# Fitting an antibody to the PB1 domain of rice IAA29

A surface that mixes carboxylates, hydrophobic side chains and exposed backbone poses a chemical problem: a binder must cover the greasy parts without stripping water from polar groups it cannot partner. The site considered here, on the PB1 domain of the putative auxin-responsive protein IAA29 from Oryza sativa subsp. japonica, is such a surface.

Target sequence: SRFVKVFMHGEPFGRKINLALHNNYDSLSFTLKKLGNNYSMSPFELEGLVNKEEDGAIDSDFDLLYDDMDGVRYFLGDVPWEVFTTTVKKIYIVPA

Starting antibody Fv: VH: QVQLVQSGAEVKKPGASVKVSCKAFGYTFYGHTIHWVRQAPGQGLEWVGWIIPHGGLTNYAQKFQGRVTMTRDTSISTAYMELSRLRSDDTAVYYCARRPGPRIYGLIWGQGTMVTVSS VL: DIQMTQSPSSVSASVGDRVTIACRASESISSRLNWYQQRPGKAPQLLIYAASNLQSGVPSRFSGSGSGTDFTLTINSLQPEDFATYYCQQYGDDPLTFGGGTKLEIK

The two are predicted to dock like this:
Amino acid sequence: SRFVKVFMHGEPFGRKINLALHNNYDSLSFTLKKLGNNYSMSPFELEGLVNKEEDGAIDSDFDLLYDDMDGVRYFLGDVPWEVFTTTVKKIYIVPA
Amino acid sequence: QVQLVQSGAEVKKPGASVKVSCKAFGYTFYGHTIHWVRQAPGQGLEWVGWIIPHGGLTNYAQKFQGRVTMTRDTSISTAYMELSRLRSDDTAVYYCARRPGPRIYGLIWGQGTMVTVSS
Amino acid sequence: DIQMTQSPSSVSASVGDRVTIACRASESISSRLNWYQQRPGKAPQLLIYAASNLQSGVPSRFSGSGSGTDFTLTINSLQPEDFATYYCQQYGDDPLTFGGGTKLEIK
């Protein structure tokens, strides 16, 4: 397991996402967008979204960003997945 | 809007080196992967490699290992690609490219830099 | 490396025609495919990302479809400005690879 904190604009506390369950940005982005639409989603509900194929029909009201271990901020998907998974410190869901 | 502006055309002899620059305007997040892609006259597109400006991590296509070096100067938002031991079949337009934003997985491209290698 | 096979290599068509360009990946890339238009002497420009999403500013006569290994770019009601070369590109794995291109000629 590899948990990463996710913060949403307007929320005082982060939520945890198990990064080890995701194999690519499409899977992670789908989960993060769903979490942005329902920040109260349970850990079981979040895990149930993993490996769902993104069909491109979901409107994106959010931008997805992350900080690396040095505090440098990136767009989610800006770096190769392998670099992201080894360097990410925290993820942000922000209004588009 | 992100814009990439590249250095001017170069004419080189076989065995020389060339260094092409790519300056980014607009979004300036240092983590943005910059891809380099070339196109020989009348031919298709060939990926050369990428650099992540923060930290300088690179990945080169195997064909270019040992001949290409990608660097950057983050203080002026500029990436560089240097190709050494030039051959005539390195004649091509060299492009830098990156994603325009977090929801768009395609690339926006610089205007290209023609490098001509002739004996 | 993921090989991208693009067909046809060239096509001649008239203004108003419907043109279809195919792209096939050597292994499944889900929807991780982009389409670019390149006019003579210009850099490629993004048309479609993630197989079917139209880039901002691109006319609605362009559309993309497909998933897995087989993808299609369609241009409905061809216009004179559509005379260009079209490339598909996968982004599922390094190295990024491109199709061989389809040159669209008006004649």

Numbering is sequential along each chain. Antibody residues are marked heavy-chain or light-chain. Each round adds mutations to the template, the best design so far, and compares the variant with it. All structures and changes in binding described here are predictions, not measurements.

## Round 1

As a result of heavy-chain W50->G/R103->N, predicted affinity decreases. In the template, heavy-chain W50 rests against target P80, while heavy-chain R103 forms a salt bridge with target D63 and a hydrogen bond to the backbone of target S60. Glycine discards the ring and asparagine the charge. Either loss could matter, but the variant cannot be placed reliably on the target. The starting design remains the template.

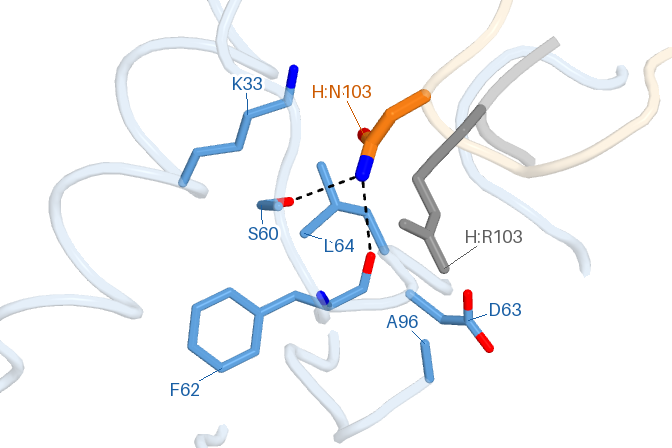
Heavy-chain R103->N, with the old side chain gray, the new one orange, and target residues including S60, F62 and D63 blue. In every panel, a dashed line is a polar contact in that particular model; some don't hold up in repeat predictions, and the text doesn't count them.

## Round 2

Put simply, heavy-chain G31->S/P102->L is predicted to make the antibody stick far more tightly. Heavy-chain S31 packs against target Y74, which glycine only grazed. In CDR-H3, heavy-chain L102 meets target Y25, L76 and G77, whereas proline lay against target D63 and F75.

The pose shifts as well: heavy-chain T33 gains a backbone-to-backbone hydrogen bond with target D78, and heavy-chain T33 and I52 reach target P80, while heavy-chain Y27 and H32 leave target F75. A closer fit around this target loop may explain the gain, though neither mutation can be credited alone. Both enter the template.

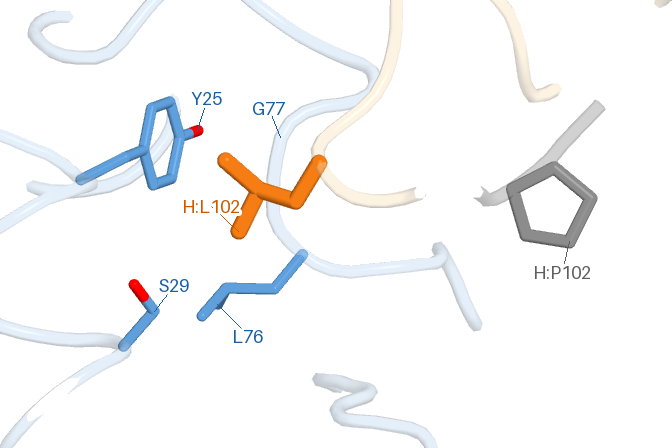
Heavy-chain P102->L beside target Y25, L76 and G77, with the old binder laid onto the new pose.

## Round 3

Modeling suggests that heavy-chain T33->F/R103->Y, versus the template, greatly loosens binding. Heavy-chain T33 hydrogen-bonds to the backbone of target D78 and touches target P80, and heavy-chain R103 pairs with target D63. No dependable pose emerges for the variant. Plausibly, phenylalanine crowds a close approach to the backbone, and neutral tyrosine is a poor substitute for a cation beside aspartate.

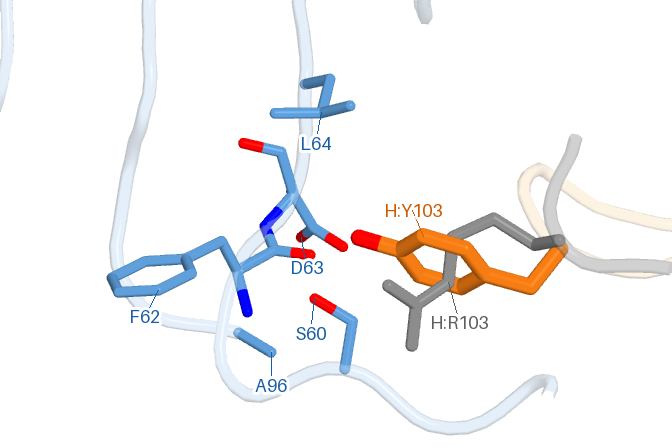
Heavy-chain R103->Y near target F62 and D63, with the variant laid onto the template's pose.

## Round 4

Evaluating heavy-chain Y30->F/L57->H/L102->V with light-chain R32->E suggests much poorer binding. In the template, heavy-chain Y30 covers target V72, heavy-chain L57 covers target V83, and heavy-chain L102 lies against target Y25, L76 and G77. Light-chain R32 forms a salt bridge with target D26, so glutamate there would bring like charges together. That repulsion is a reasonable suspect, but four mutations and an uncertain pose prevent assigning blame.

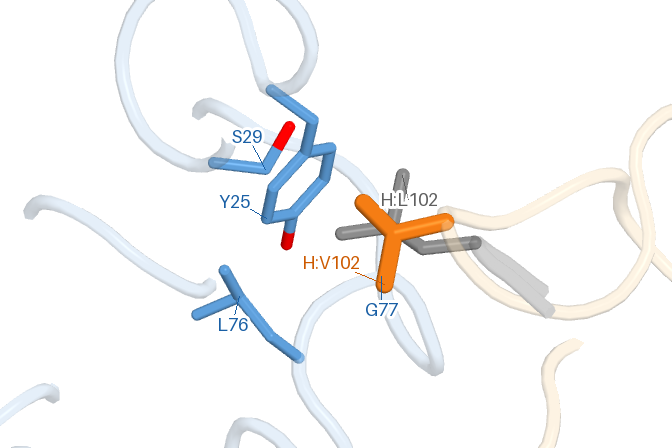
Heavy-chain L102->V beside target Y25, L76 and G77.

## Round 5

As a result of heavy-chain S31->D/G101->Y, computed affinity falls sharply. Heavy-chain S31 sits against target Y74, and heavy-chain G101 skims target G77 and D78. The new contacts cannot be assigned with confidence. Aspartate may be unwelcome near an already acidic surface, and a tyrosine ring may not fit where glycine passes the target loop.

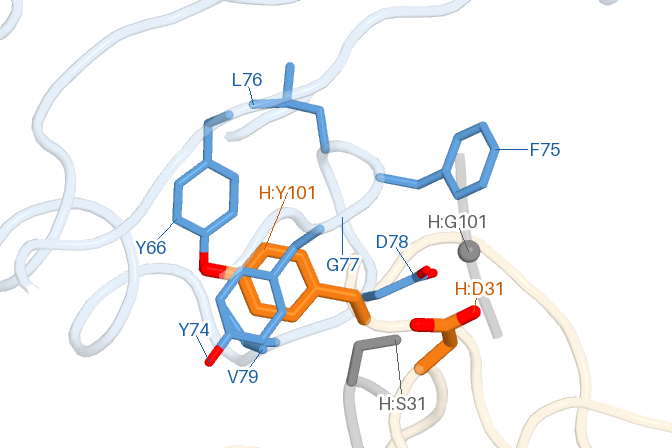
Heavy-chain S31->D/G101->Y near target Y74, G77 and D78, overlaid on the template's pose.

## Round 6

Put simply, heavy-chain T33->V/L102->P is expected to make the antibody stick far less tightly. Heavy-chain V33 touches target V79 but lacks threonine's hydrogen bonds to the target D78 backbone. Heavy-chain P102 returns to target D63 and F75, leaving the patch that leucine covered. As the pose shifts, heavy-chain H32 also loses its hold on target D78. Valine resembles threonine in shape but has no hydroxyl, so lost polar pairing probably contributes.

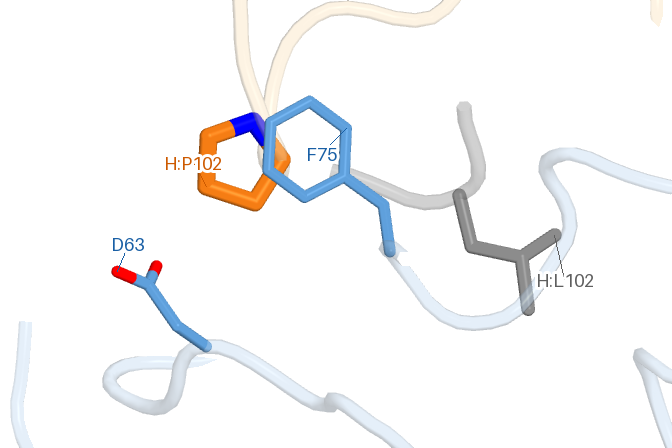
Heavy-chain L102->P beside target D63 and F75, with the old binder superimposed on the new pose.

## Round 7

Modeling suggests that heavy-chain Y30->I with light-chain S30->L/N53->I/D94->E greatly loosens binding relative to the template. Beforehand, heavy-chain Y30 contacts target V72, light-chain S30 brushes target D26 and E53, and light-chain N53 has no steady partner. Light-chain D94 touches target P80 and hydrogen-bonds to the backbone of target W81, close to the like charge of target E82. A longer acid might lose that bond while keeping the repulsion, but the variant's placement is too uncertain to tell.

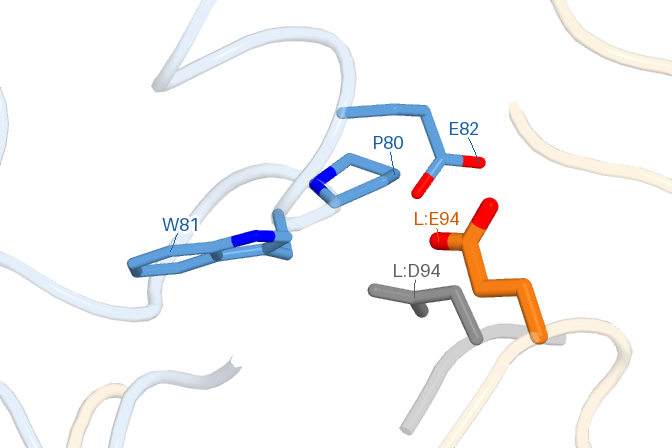
Light-chain D94->E near target P80, W81 and E82, overlaid on the template's pose.

## Round 8

Evaluating heavy-chain R99->K/L102->V suggests much poorer binding. Heavy-chain R99 hydrogen-bonds to the backbone of target G77 and lies along target D78, V79 and P80; lysine keeps only the D78 contact. Heavy-chain V102 likewise retains only target L76 of leucine's partners. Both mutations look conservative, yet both shrink the footprint. Charge alone may therefore be insufficient at heavy-chain position 99, where arginine supplies a broad, flat hydrogen-bond donor.

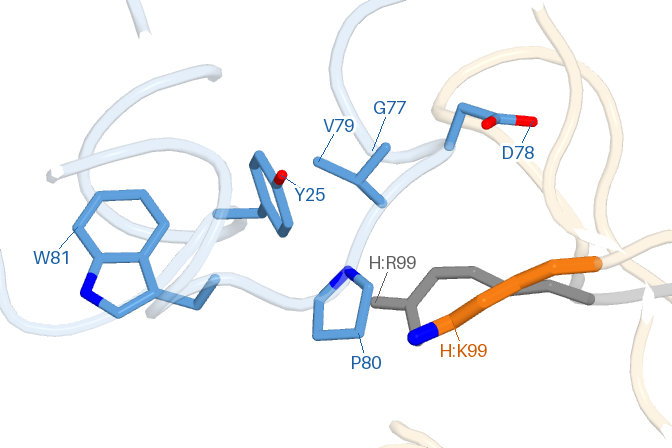
Heavy-chain R99->K beside target residues G77 through W81.

## Round 9

As a result of heavy-chain L102->P/I104->N, predicted affinity drops steeply. Proline again trades target Y25, L76 and G77 for D63 and F75, while heavy-chain position 104 makes no steady contact before or after. In the shifted pose, heavy-chain H32 releases target D78, heavy-chain T33 bonds to it differently, and heavy-chain Y105 gains a hydrogen bond to the target L76 backbone. The gains apparently fail to compensate, although asparagine could also act indirectly through the shape of CDR-H3.

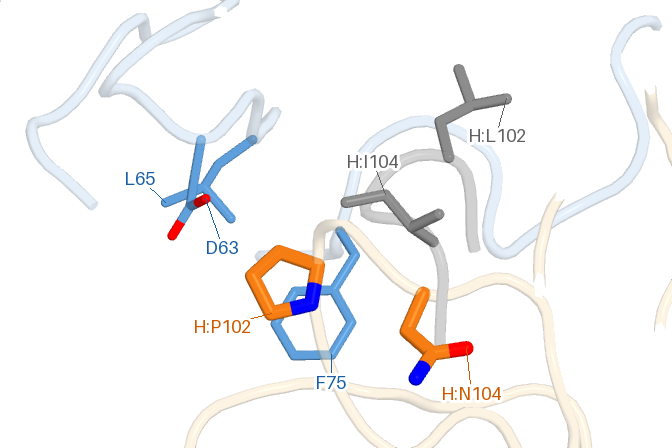
Heavy-chain L102->P/I104->N with target D63, L65 and F75, the old binder laid onto the new pose.

## Round 10

Put simply, heavy-chain I52->L with light-chain G92->S is predicted to make the antibody stick much less tightly. Heavy-chain I52 nestles against target V79, P80 and V83. Leucine keeps V79 and picks up target Y74, but leaves the other two. Light-chain S92 just reaches target D26, where glycine had no steady contact. Moving the side-chain branch may spoil the hydrophobic fit, though a cost from serine cannot be excluded.

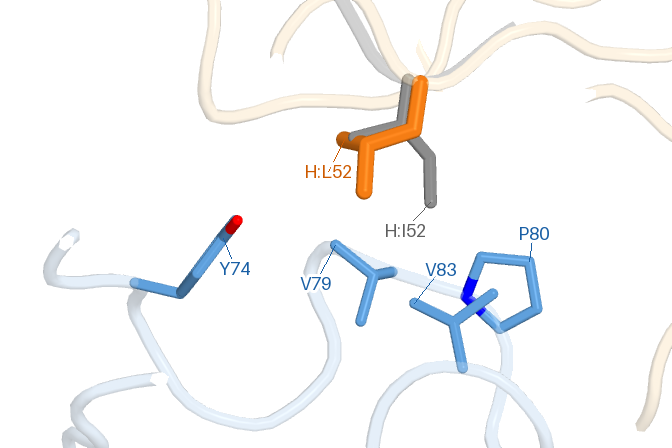
Heavy-chain I52->L among target Y74, V79, P80 and V83.

## Round 11

Modeling suggests that heavy-chain L102->P with light-chain R32->K, versus the template, greatly loosens binding. The mutations remove the leucine that covers target Y25, L76 and G77, and the arginine that both packs and pairs with target D26. Lysine preserves the charge, so reduced packing is a possible cause, but no trustworthy pose shows which contacts survive.

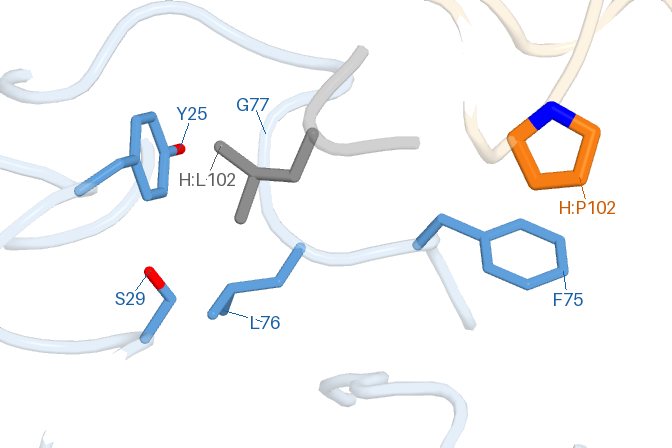
Heavy-chain L102->P near target Y25, F75, L76 and G77, overlaid on the template's pose.

## Round 12

Evaluating heavy-chain Y30->R/R99->L suggests far poorer binding. The first mutation puts a charge where tyrosine lies against hydrophobic target V72. The second leaves a side chain unable to replace arginine's hydrogen bond to the target G77 backbone. Both look like chemical mismatches, although the variant's own contacts are unresolved. The template is still the design from round 2.

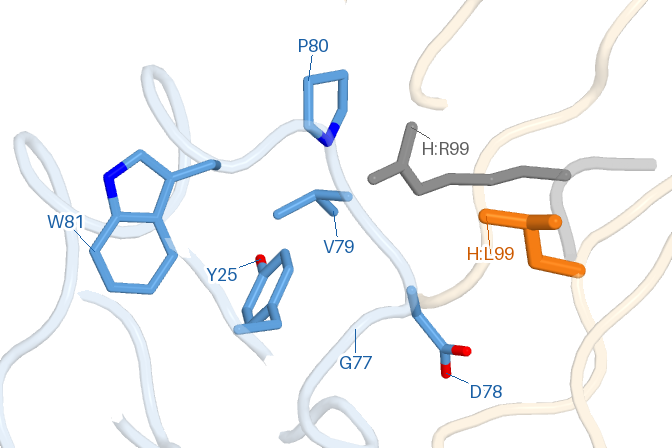
Heavy-chain R99->L beside target G77, D78, V79 and P80.

## Round 13

As a result of heavy-chain G55->L with light-chain A50->M, predicted affinity increases. Neither original residue contacts the target steadily. Heavy-chain L55 now grazes target D68, D70, Y74 and V83, and light-chain M50 brushes target G56 and A57. Elsewhere, heavy-chain R103 gains packing against target F75. The larger side chains may extend the rim of the interface, though such light contacts explain the gain only in part. Both mutations are carried forward.

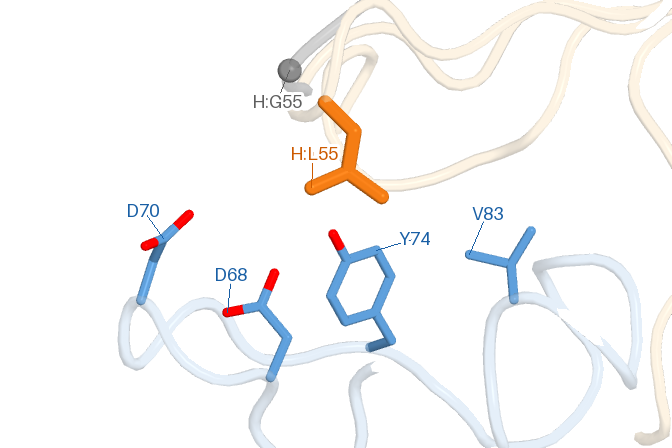
Heavy-chain G55->L near target D68, D70, Y74 and V83.

## Round 14

Put simply, heavy-chain L102->P with light-chain R32->K is expected to make the updated template stick less tightly. Heavy-chain L102 here rests only on target L76, whereas proline touches target F75, L76 and G77. Light-chain K32 keeps the salt bridge to target D26 but loses arginine's packing against it. That loss may contribute, but since proline gains partners, the contacts do not clearly explain the decline.

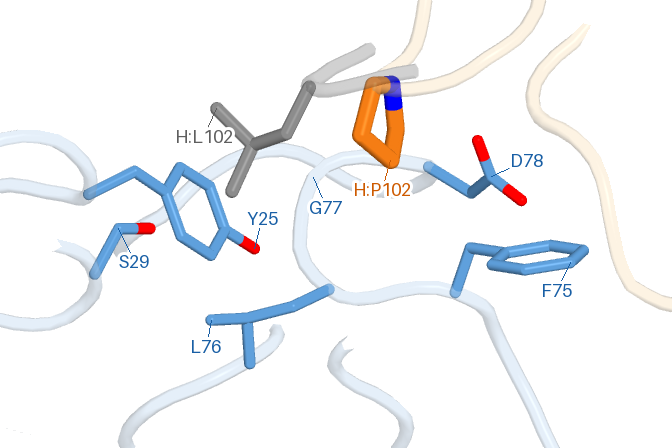
Heavy-chain L102->P beside target F75, L76 and G77.

## Round 15

The modeled complex suggests that heavy-chain Y30->L/P100->L/L102->P with light-chain R32->K, versus the template, tightens binding. Heavy-chain L30 preserves the contact with target V72, and heavy-chain L100 grazes target F75 where proline grazed target G77. Heavy-chain position 102 moves from target L76 to D63 and F75, and light-chain K32 still pairs with target D26.

The pose shifts. Heavy-chain S31 exchanges packing on target Y74 for a hydrogen bond to the target R73 backbone, heavy-chain H32 moves from target D78 to F75, and the heavy-chain T33 backbone gains a hydrogen bond to target D78.

This variant differs from that of round 14 only by heavy-chain Y30->L/P100->L. Together, those two turn a predicted loss into a gain, perhaps by letting CDR-H1 and CDR-H3 settle differently. All four mutations join the template.

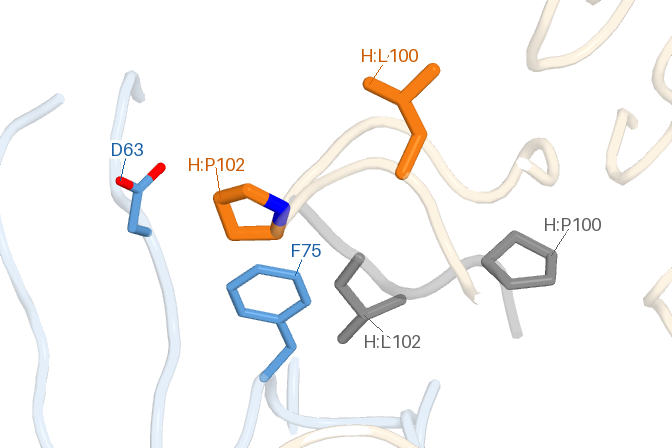
Heavy-chain P100->L/L102->P beside target D63 and F75, with the old binder laid onto the new pose.

## Round 16

Evaluating heavy-chain S31->F/P102->D suggests much poorer binding. Heavy-chain S31 hydrogen-bonds to the target R73 backbone, and heavy-chain P102 lies against target D63 and F75. The variant has no reliable pose, but phenylalanine may be too bulky for the first site, and aspartate would probably face another carboxylate at the second.

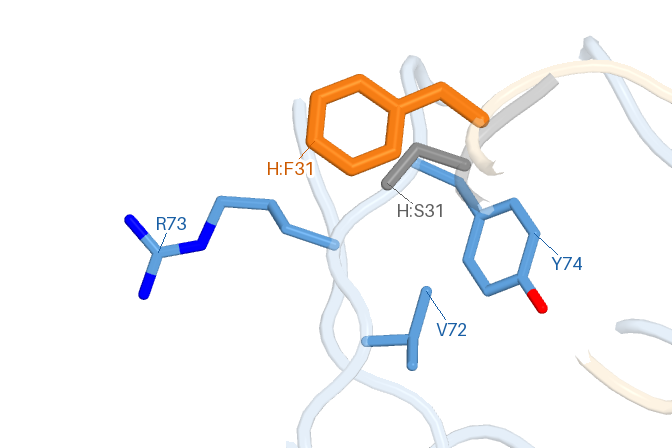
Heavy-chain S31->F beside target V72, R73 and Y74.

## Round 17

As a result of heavy-chain L30->G/L57->Y, computed affinity decreases. Heavy-chain G30 only skims target V72 and Y74, whereas leucine packed against V72. Heavy-chain Y57 maintains leucine's contact with target V83. Uncovering target V72 is thus the likelier cost, though the mutations are not separated. Neither is kept.

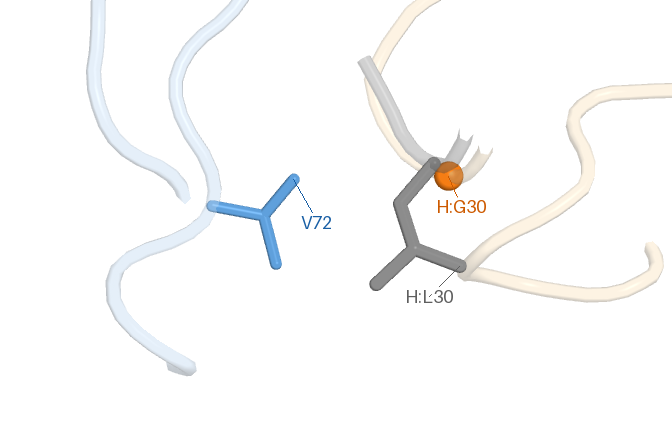
Heavy-chain L30->G beside target V72.

## What the target asks of a binder

The best design is that of round 15, predicted to bind far better than the start. It carries heavy-chain Y30->L/G31->S/G55->L/P100->L and light-chain R32->K/A50->M, with heavy-chain position 102 back at proline.

Final sequence: VH: QVQLVQSGAEVKKPGASVKVSCKAFGYTFLSHTIHWVRQAPGQGLEWVGWIIPHLGLTNYAQKFQGRVTMTRDTSISTAYMELSRLRSDDTAVYYCARRLGPRIYGLIWGQGTMVTVSS VL: DIQMTQSPSSVSASVGDRVTIACRASESISSKLNWYQQRPGKAPQLLIYMASNLQSGVPSRFSGSGSGTDFTLTINSLQPEDFATYYCQQYGDDPLTFGGGTKLEIK

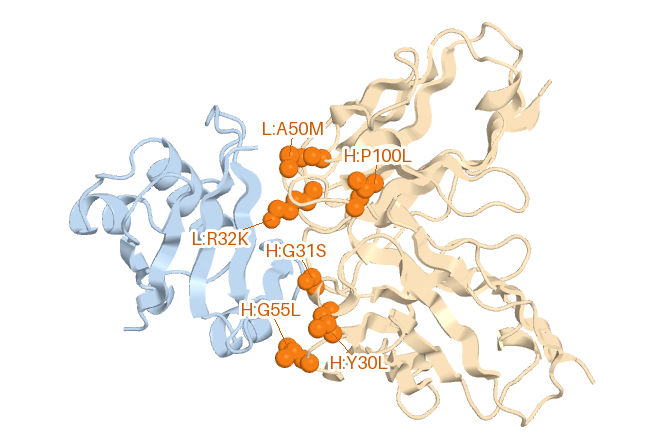
The final complex, with the target pale blue, the antibody pale orange, and side chains that differ from the start as orange spheres.

The predictions favor hydrogen-bond partners along the target stretch from R73 to D78: small hydroxyl residues at heavy-chain positions 31 and 33, and arginine at heavy-chain position 99. Around these, they favor well-fitted hydrophobic cover, with heavy-chain L30 on target V72, heavy-chain W50 on target P80, heavy-chain I52 on target V79 and V83, and heavy-chain L57 on target V83. Heavy-chain H32 and P102 cover target F75, although the choice between proline and leucine at heavy-chain position 102 appears to depend on the surrounding loops.

The target's other acids find partners too: heavy-chain R103 for target D63, lysine or arginine at light-chain position 32 for target D26, and a hydrogen bond from heavy-chain H54 for target D70.

The predictions disfavor new acids near these carboxylates, aromatic bulk at heavy-chain positions 31, 33 and 101, and glycine in place of a packing side chain. Even conservative swaps at heavy-chain positions 33, 52 and 99 warrant caution. Because every round combines mutations, these preferences are firmer for the combinations than for any single residue.